# Minibinder variants against a Methylophaga DksA C4-type domain-containing protein

Target sequence (possibly a single domain of the protein): MKKSLESQIYLQCPLIFRNKNAGLHVNLMQFGFDCGEGWFEILENLFLNIEAYSRQLLEQGRSIDKLPSAAQVKEKWGTLCVYIDNTDEHIETLIQAAGGRSCVTCEICGNPGKIIIESYYRVRCGICRNL

Starting minibinder: MVKIEIYEGYEGNSYALVTKPDGRFLVLDIDKEKDPETGKDIYQVDIYSGTEEELNNYKVEYEREIVNEEELEELIEEKIEEMQ

A model of the two together, with the target as the first chain:
Amino acid sequence: MKKSLESQIYLQCPLIFRNKNAGLHVNLMQFGFDCGEGWFEILENLFLNIEAYSRQLLEQGRSIDKLPSAAQVKEKWGTLCVYIDNTDEHIETLIQAAGGRSCVTCEICGNPGKIIIESYYRVRCGICRNL
Amino acid sequence: MVKIEIYEGYEGNSYALVTKPDGRFLVLDIDKEKDPETGKDIYQVDIYSGTEEELNNYKVEYEREIVNEEELEELIEEKIEEMQ
């Protein structure tokens, strides 16, 4: 995804993206959001909720090293996949909901879409079908 | 000489990080699924290569291959050889 769009989320979510530059031996976040811009709002909503949750955990005394940390964000087999270190059941519920939204959201433009299976998986609206 | 490290991902994915002493890298990010037409295993392989400077500037090389298991083994060998 564009660096400028990713930076909007990184600036709002400093706790969960604190390790994005830790190196490829630690995580894959240096590749950014490996998906189309049509999922930007899904990702922004997801990470704002995880960031707010992470701030609550920090206020409750959890050490920074044990807070949730983004490891990879990509499209996988047509749907959004988000991998988080130090995850829990609450975070995984949020991720599953975001993944579910991606299944009905065009990856290119963000309009309502459907998964297309023509040799591989993708989510497109009727206008973006051939992209 | 290349250094090869394998990392377990989440939800059954894995990635290989291949590095050279000169600072070049190759990442093979491998995701397994069932082919909807045949029911056999297929693999989505995201392939990233470059230098740390290229990575920081969003200029790494990227390609995606969808392969069966035999083709996966050949692809991995080919990409590692290209690094050497």
């Amino acid at each position: 995804m564009k660096k400028s769009l990713e930076s909007q989320i990184y600036l709002q979510c400093p706790l969960i993206f604190r390790n994005k530059n830790a190196g490829l031996h630690v995580n894959l976040m240096q590749f950014g959001f490996d998906c189309g811009e049509g999922w930007f709002e899904i990702l922004e909503n997801l990470f704002l909720n995880i960031e707010a949750y992470s701030r609550q955990l920090l206020e409750q005394g959890r050490s920074i090293d044990k807070l949730p940390s983004a490891a990879q964000v990509k499209e996988k087999w047509g749907t959004l996949c988000v991998y988080i270190d130090n995850t829990d059941e609450h975070i995984e519920t949020l991720i599953q909901a975001a993944g579910g939204r991606s299944c009905v959201t065009c990856e290119i433009c963000g309009n309502p879409g459907k998964i297309i299976i023509e040799s591989y998986y993708r989510v497109r609206c009727g206008i973006c079908r051939n992209l | 000489m290349v250094k090869i490290e394998i990392y377990e991902g989440y939800e059954g994915n894995s990635y290989a990080l291949v590095t050279k002493p000169d600072g070049r890298f190759l990442v093979l990010d491998i995701d397994k699924e069932k082919d909807p037409e045949t029911g056999k295993d297929i693999y989505q392989v995201d392939i990233y290569s470059g230098t740390e400077e290229e990575l920081n500037n969003y200029k790494v090389e990227y390609e995606r291959e969808i392969v069966n298991e035999e083709e996966l083994e050949e692809l991995i060998e080919e990409k590692i050889e290209e690094m050497q």

All structures and binding outcomes described here were computed rather than measured.

## Q44Y

Q44Y, within the binding region, had a neutral influence on predicted binding, so the starting design remained the template, the best design so far. Gln44, on the binder's fourth strand, lay against target Trp77 and hydrogen-bonded to its backbone. Tyrosine kept both interactions and also reached target Lys76. Losses elsewhere, including the hydrogen bond from binder Asn56 to target Gln30, may have offset that gain.

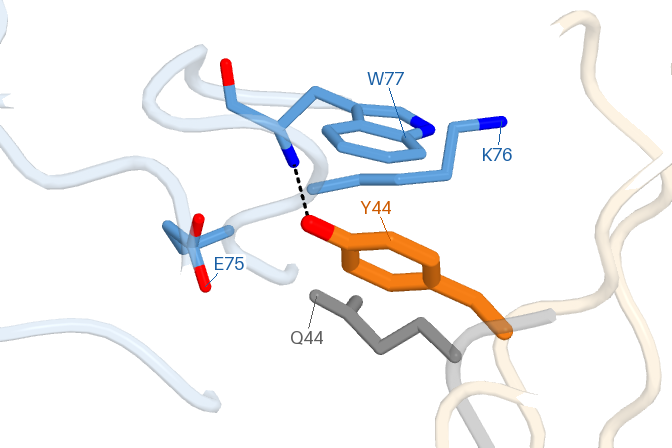
Q44Y beside target Glu75, Lys76 and Trp77, with the old side chain gray, the new one orange and target residues blue. In every panel, a dashed line is a polar contact in that particular model; the text counts only contacts that most of the models share.

## Y48I

Carrying Y48I, the modelled complex appeared about as stable as the template, which was retained. On the same binder strand, Tyr48 had touched target Phe31 and hydrogen-bonded to target Asp34. Isoleucine kept only the Phe31 contact, suggesting that a nonpolar surface here mattered more than the hydroxyl.

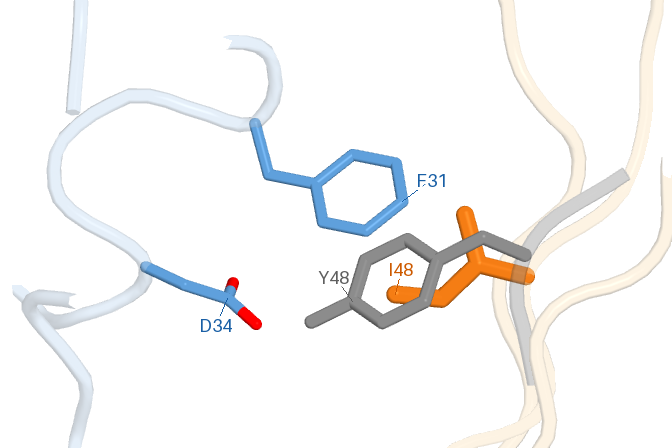
Y48I with target Phe31 and Asp34.

## Y15F, L17A and Y43A

Once Y15F, L17A and Y43A were made, the predicted interaction was undermined, and the variant was dropped. On the binder's second strand, Phe15 still met target Leu28 but lacked the hydroxyl that had bonded to the backbone of target Leu24. Ala17 was too short to replace leucine against target Leu24 and His25. Binder position 43 only grazed target Trp77 either way, so the second-strand changes were the likelier causes.

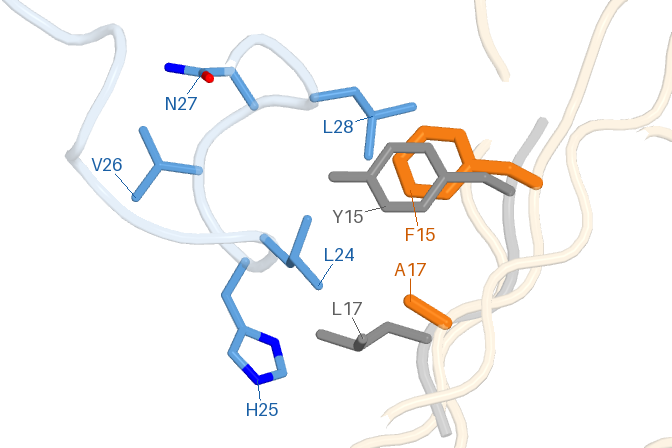
Y15F and L17A with target residues Leu24 through Leu28.

## N13K

Under N13K, predicted binding was better, and this variant became the template. Asn13, on the binder's second strand, had made no lasting contact. The longer lysine hydrogen-bonded to target Gln72 and lay against target Tyr83. Reaching this part of the target's sheet apparently outweighed placing a positive charge near target Lys74.

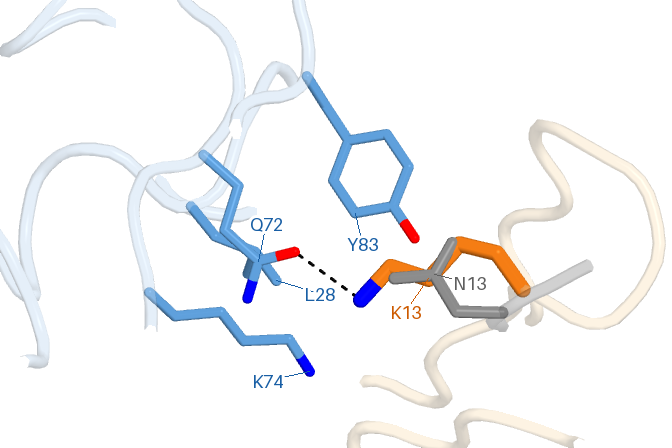
N13K with target Leu28, Gln72, Lys74 and Tyr83.

## K13N, Y15R and L17I

K13N, Y15R and L17I, all within the binding region, strongly disfavored predicted binding and were not kept. Returning binder position 13 to asparagine gave up the bond to target Gln72. Binder Arg15 stayed against target Leu28 but lost the bond to the Leu24 backbone, while binder Ile17 reached target Leu24 but no longer His25. Every mutation weakened the second strand's contacts, so none could be blamed alone.

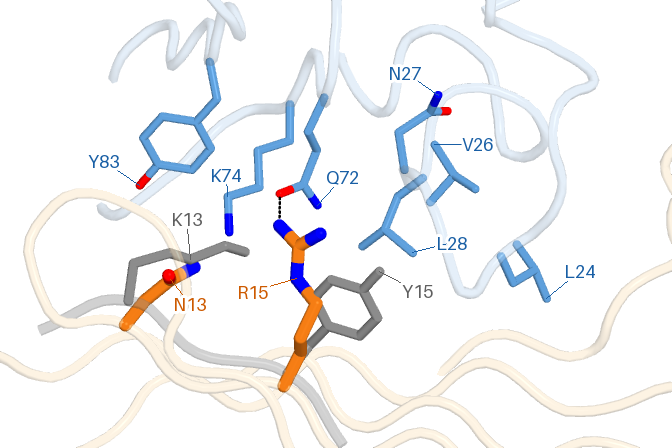
Y15R and K13N with target residues including Leu24, Leu28, Gln72 and Tyr83.

## Y7D, D31V, Q44M and R64K

Carrying Y7D, D31V, Q44M and R64K, the modelled complex appeared far less stable than the template, and the variant was discarded. In the binder, Asp7 lost tyrosine's contact with target His25, Val31 could not form aspartate's salt bridge to target Lys74, and Met44 gave up the bond to the target's Trp77 backbone. Binder Lys64, although still positive, did not reproduce arginine's salt bridge to target Glu75. These polar losses along the target's strand plausibly added up.

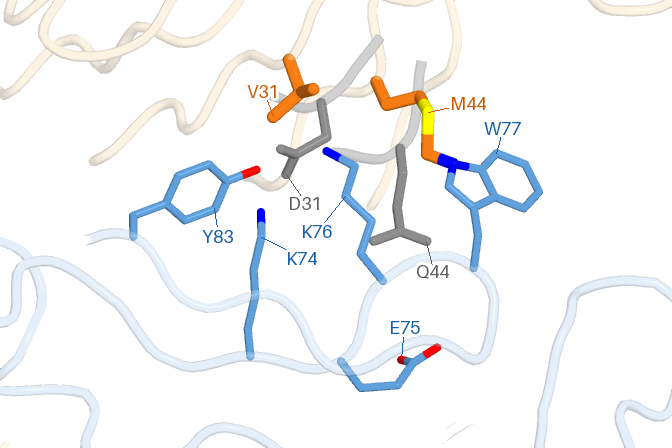
D31V and Q44M with target Lys74, Glu75, Lys76, Trp77 and Tyr83.

## L55N

Once L55N was made, the predicted interaction was weakened, so leucine stayed. From the binder's first helix, Leu55 had nestled against target Leu24, Gln30 and Phe31. Asparagine only brushed Gln30, and binder Glu52 and Asn56 lost their hydrogen bonds to that residue. A polar amide seemed poorly suited to this largely hydrophobic patch.

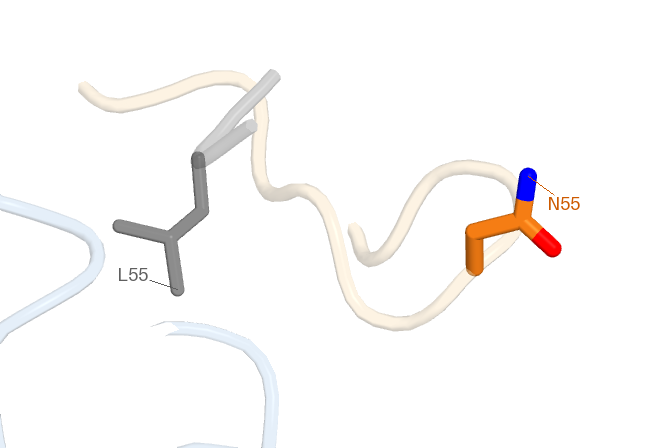
L55N with the earlier binder superimposed on the new pose, and no target residue near enough to show.

## N56S

Under N56S, predicted binding was essentially unaffected, and the template was unchanged. Serine at this position in the binder's first helix lost asparagine's hydrogen bond to target Gln30 but kept the one to target Lys3. That bond came from the binder's backbone, which may explain why the side chain mattered little.

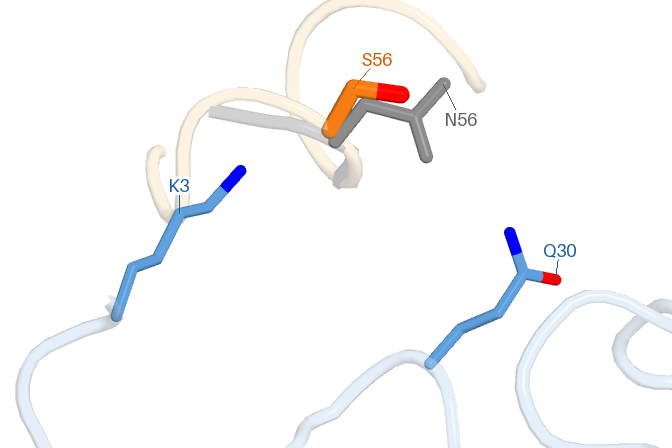
N56S with target Lys3 and Gln30.

## Y7F, Q44Y, D46N and N56S

Y7F, Q44Y, D46N and N56S within the binding region favored predicted binding, and all entered the template. Binder Phe7 kept the contact with target His25, and Ser56 kept its backbone bond to target Lys3. Binder Tyr44 now lay against target Lys76 and hydrogen-bonded to target Glu75, while Asn46 surrendered aspartate's salt bridge to target Lys74.

Neutralizing position 46 may have eased repulsion from nearby target Asp34. Q44Y and N56S had each been neutral alone, but the gain could not be assigned to any single mutation.

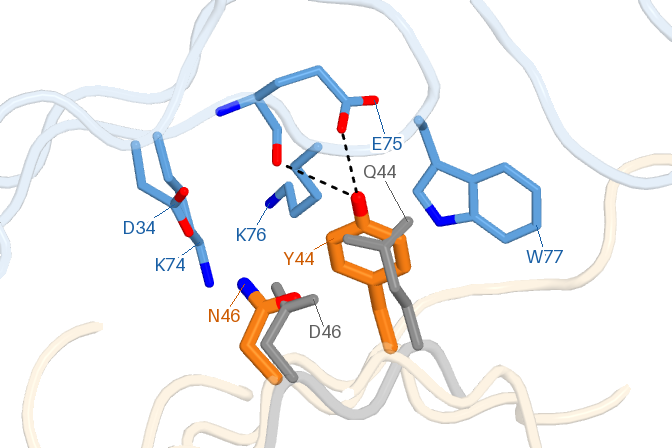
Q44Y and D46N with target Asp34, Lys74, Glu75, Lys76 and Trp77.

## Y10W, K40E and M83F

Carrying Y10W, K40E and M83F, the modelled complex appeared more stable than the template, and the variant replaced it. In a binder loop, Tyr10 had contacted target Tyr83, Ile84, Thr87 and Glu92. Tryptophan instead rested against target Ala71 and Tyr83 and hydrogen-bonded to target Asp85, a site plausibly suited to its broad ring and NH donor. Binder Tyr15 also gained contact with target Asn27. Binder positions 40 and 83 had no persistent contact before or after, though indirect contributions could not be excluded.

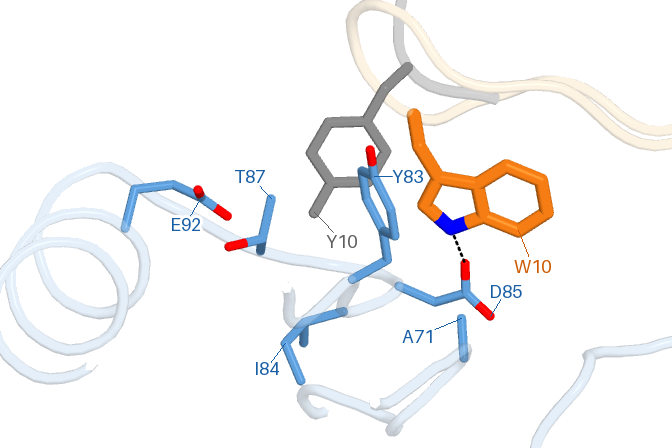
Y10W with target Ala71, Tyr83, Ile84, Asp85, Thr87 and Glu92.

## F25D, E37Q and Y48L

Once F25D, E37Q and Y48L were made, the predicted interaction was undermined, and the variant was set aside. On the binder's third strand, Asp25 nearly lost phenylalanine's contact with target Leu24, and binder Leu55 also came away from that residue. Binder Leu48 kept target Phe31 but not the Asp34 bond, much like the tolerated isoleucine, and loop position 37 stayed clear of the target. A charge beside the hydrophobic patch was therefore the likeliest, though unproven, cause.

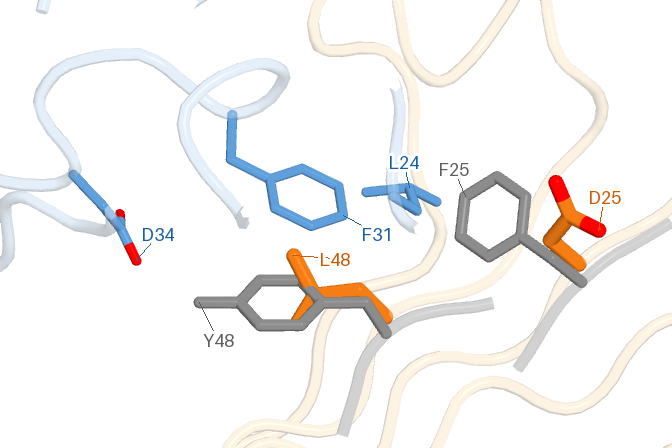
Y48L and F25D with target Leu24, Phe31 and Asp34.

## D35W

Under D35W, predicted binding was about the same, and the mutation was not carried forward. Asp35, on the binder's third strand, had not engaged the target, whereas tryptophan settled against target Trp77. The contacts did not explain why this added aromatic pairing brought no benefit.

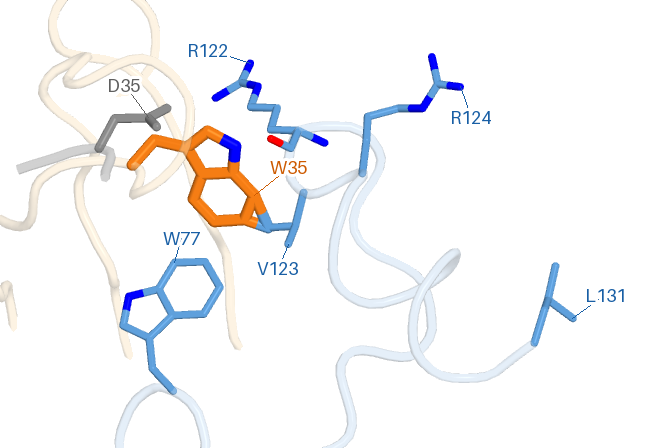
D35W with target Trp77, Arg122, Val123, Arg124 and Leu131.

## F25M

F25M within the binding region disfavored predicted binding, so phenylalanine was kept. Methionine made only glancing contact with target Leu24, while binder Leu17 lost target His25 and binder Leu55 lost target Gln30. Taken with the aspartate variant, this suggested that hydrophobicity alone was insufficient: the rigid ring may both cover Leu24 and brace neighboring binder residues.

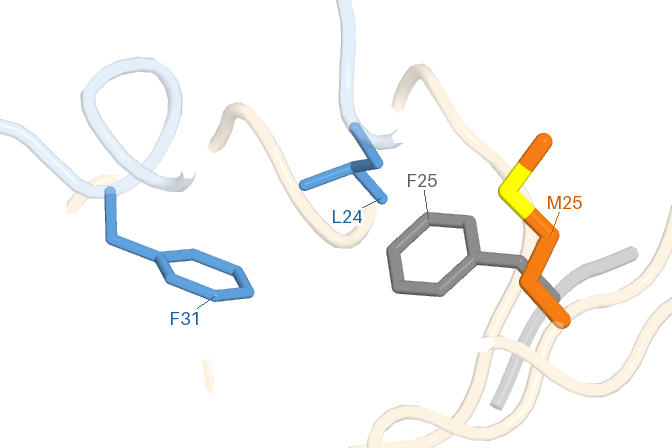
F25M with target Leu24 and Phe31.

## W10I, L17V and D29F

Carrying W10I, L17V and D29F, the complex was predicted to be far less stable, and the variant was rejected. It could not be placed reliably on the target, so its new contacts were unknown. In the template, binder Trp10 had met target Ala71, Tyr83 and Asp85, and binder Leu17 had covered target Leu24 and His25. Binder Asp29, on the third strand, had hydrogen-bonded to target Gln72 and paired with Lys74, which a phenylalanine side chain cannot do. Any of these changes could have contributed.

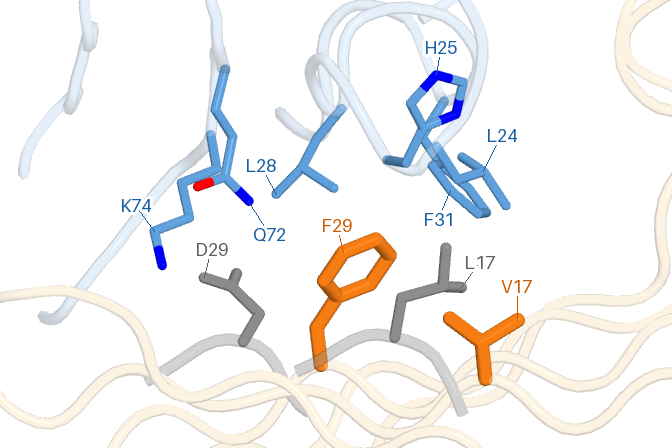
D29F and L17V with target Leu24, His25, Leu28, Phe31, Gln72 and Lys74.

## R64A

Once R64A was made, the predicted interaction was severely undermined, and arginine was retained. Alanine removed the salt bridge from the binder's fifth strand to target Glu75. Binder Leu55, Ser56 and Tyr58 also lost contacts at target Phe31 or Lys3, hinting that the bridge helped set the whole binder's position. Since lysine had also failed to form it, arginine's reach and guanidinium group seemed to matter beyond charge alone.

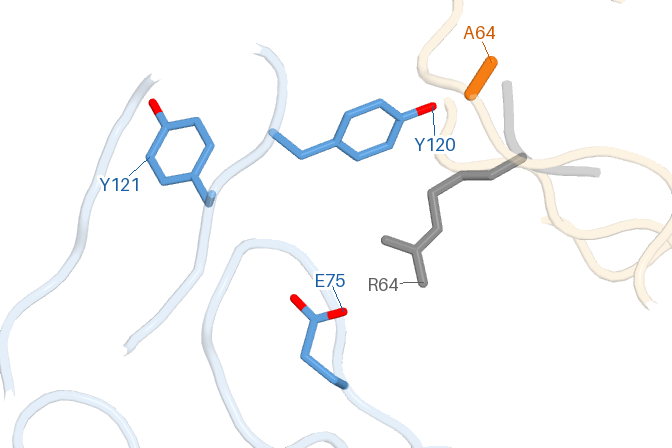
R64A with target Glu75, Tyr120 and Tyr121.

## Y15R

Under Y15R, predicted binding was much worse, and the template stood. Binder Tyr15 had lain against target Asn27 and Leu28 and hydrogen-bonded to the backbone at Leu24 and Asn27. Arginine kept the Leu24 bond and Leu28 contact but lost Asn27, and binder Trp10 lost its bond to target Asp85. Along with the earlier phenylalanine and arginine variants, this suggested that the site favored a rigid ring and a hydroxyl together.

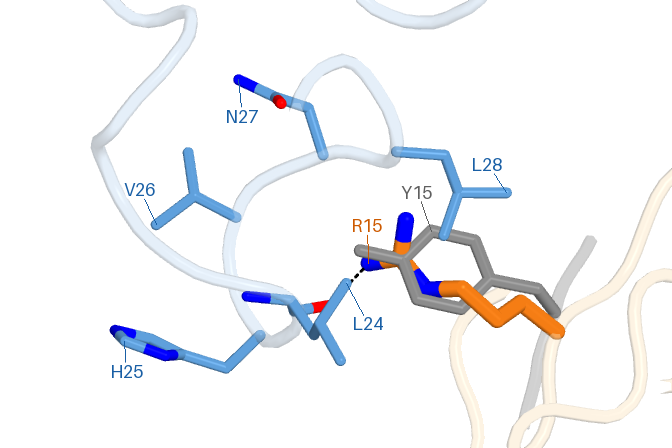
Y15R with target residues Leu24 through Leu28.

## D29I, E33Y and E37M

Together, D29I, E33Y and E37M strongly disfavored predicted binding and were not adopted. No dependable arrangement of the complex emerged, leaving only the old contacts to interpret. Binder Asp29 and Glu33 had formed salt bridges to target Lys74 and Lys76, respectively, while binder Glu37 had no lasting contact. Removing acids opposite these lysines probably cost charge complementarity, although the mutations were not separated.

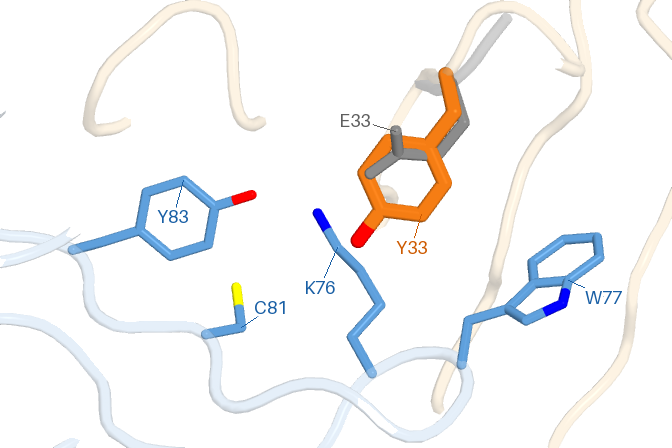
E33Y, with the variant superimposed on the earlier design's pose, beside target Lys76, Trp77, Cys81 and Tyr83.

## E52Y

Carrying E52Y, the modelled complex appeared about as stable as the template, which stayed in place. Glu52, in the binder's first helix, had only skimmed target Leu24 and Gln30. Tyrosine made fuller contact with Leu24, but perhaps added little because binder Leu17, Phe25 and Leu55 already covered it.

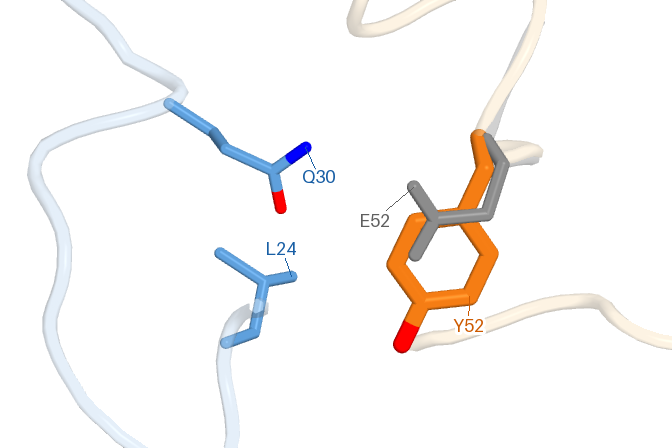
E52Y with target Leu24 and Gln30.

## The final design

The best design overall carried Y7F, Y10W, N13K, K40E, Q44Y, D46N, N56S and M83F. It was predicted to bind far better than the starting design, with a confidently modelled interface.

Final sequence: MVKIEIFEGWEGKSYALVTKPDGRFLVLDIDKEKDPETGEDIYYVNIYSGTEEELSNYKVEYEREIVNEEELEELIEEKIEEFQ

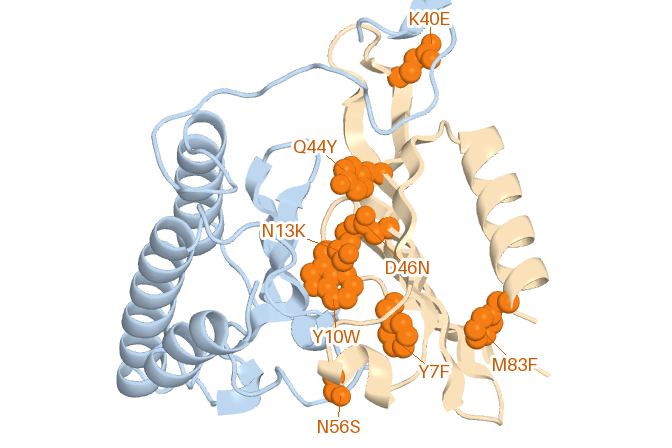
The whole final complex, with the target pale blue, the binder pale orange and side chains that differ from the start as orange spheres.

## What the predictions favor against this target

The predictions favored close, mostly nonpolar coverage of the target's Leu24 to Phe31 segment. Binder Tyr15, with its ring and backbone-bonding hydroxyl, Phe25 and Leu55 had the clearest support, since single substitutions at each lowered predicted binding. Leu17 and an aromatic residue at binder position 7 covered target His25, though both were changed only in combinations. Binder position 48 accepted tyrosine or isoleucine against target Phe31.

Along the target's Gln72 to Lys76 strand, the models favored matched polar partners: binder Arg64 for Glu75, binder Lys13 for Gln72, and the acids Asp29, Asp31 and Glu33 for Lys74 and Lys76. Arg64 and Lys13 were supported by single mutations, the acids only by combined variants. Not every salt bridge was needed, as binder Asp46 was replaced in an improved variant. Binder Trp10 near target Tyr83 and Tyr44 near target Lys76 and Trp77 also arrived in favorable combinations.

The changes to avoid, by these predictions, were polar or charged residues on the hydrophobic patch, loss of the rings at binder positions 15 and 25, removal of Arg64 and, less certainly, nonpolar replacements for the acids facing the target's lysines. Extra aromatic contact from binder positions 35 or 52 brought no predicted gain.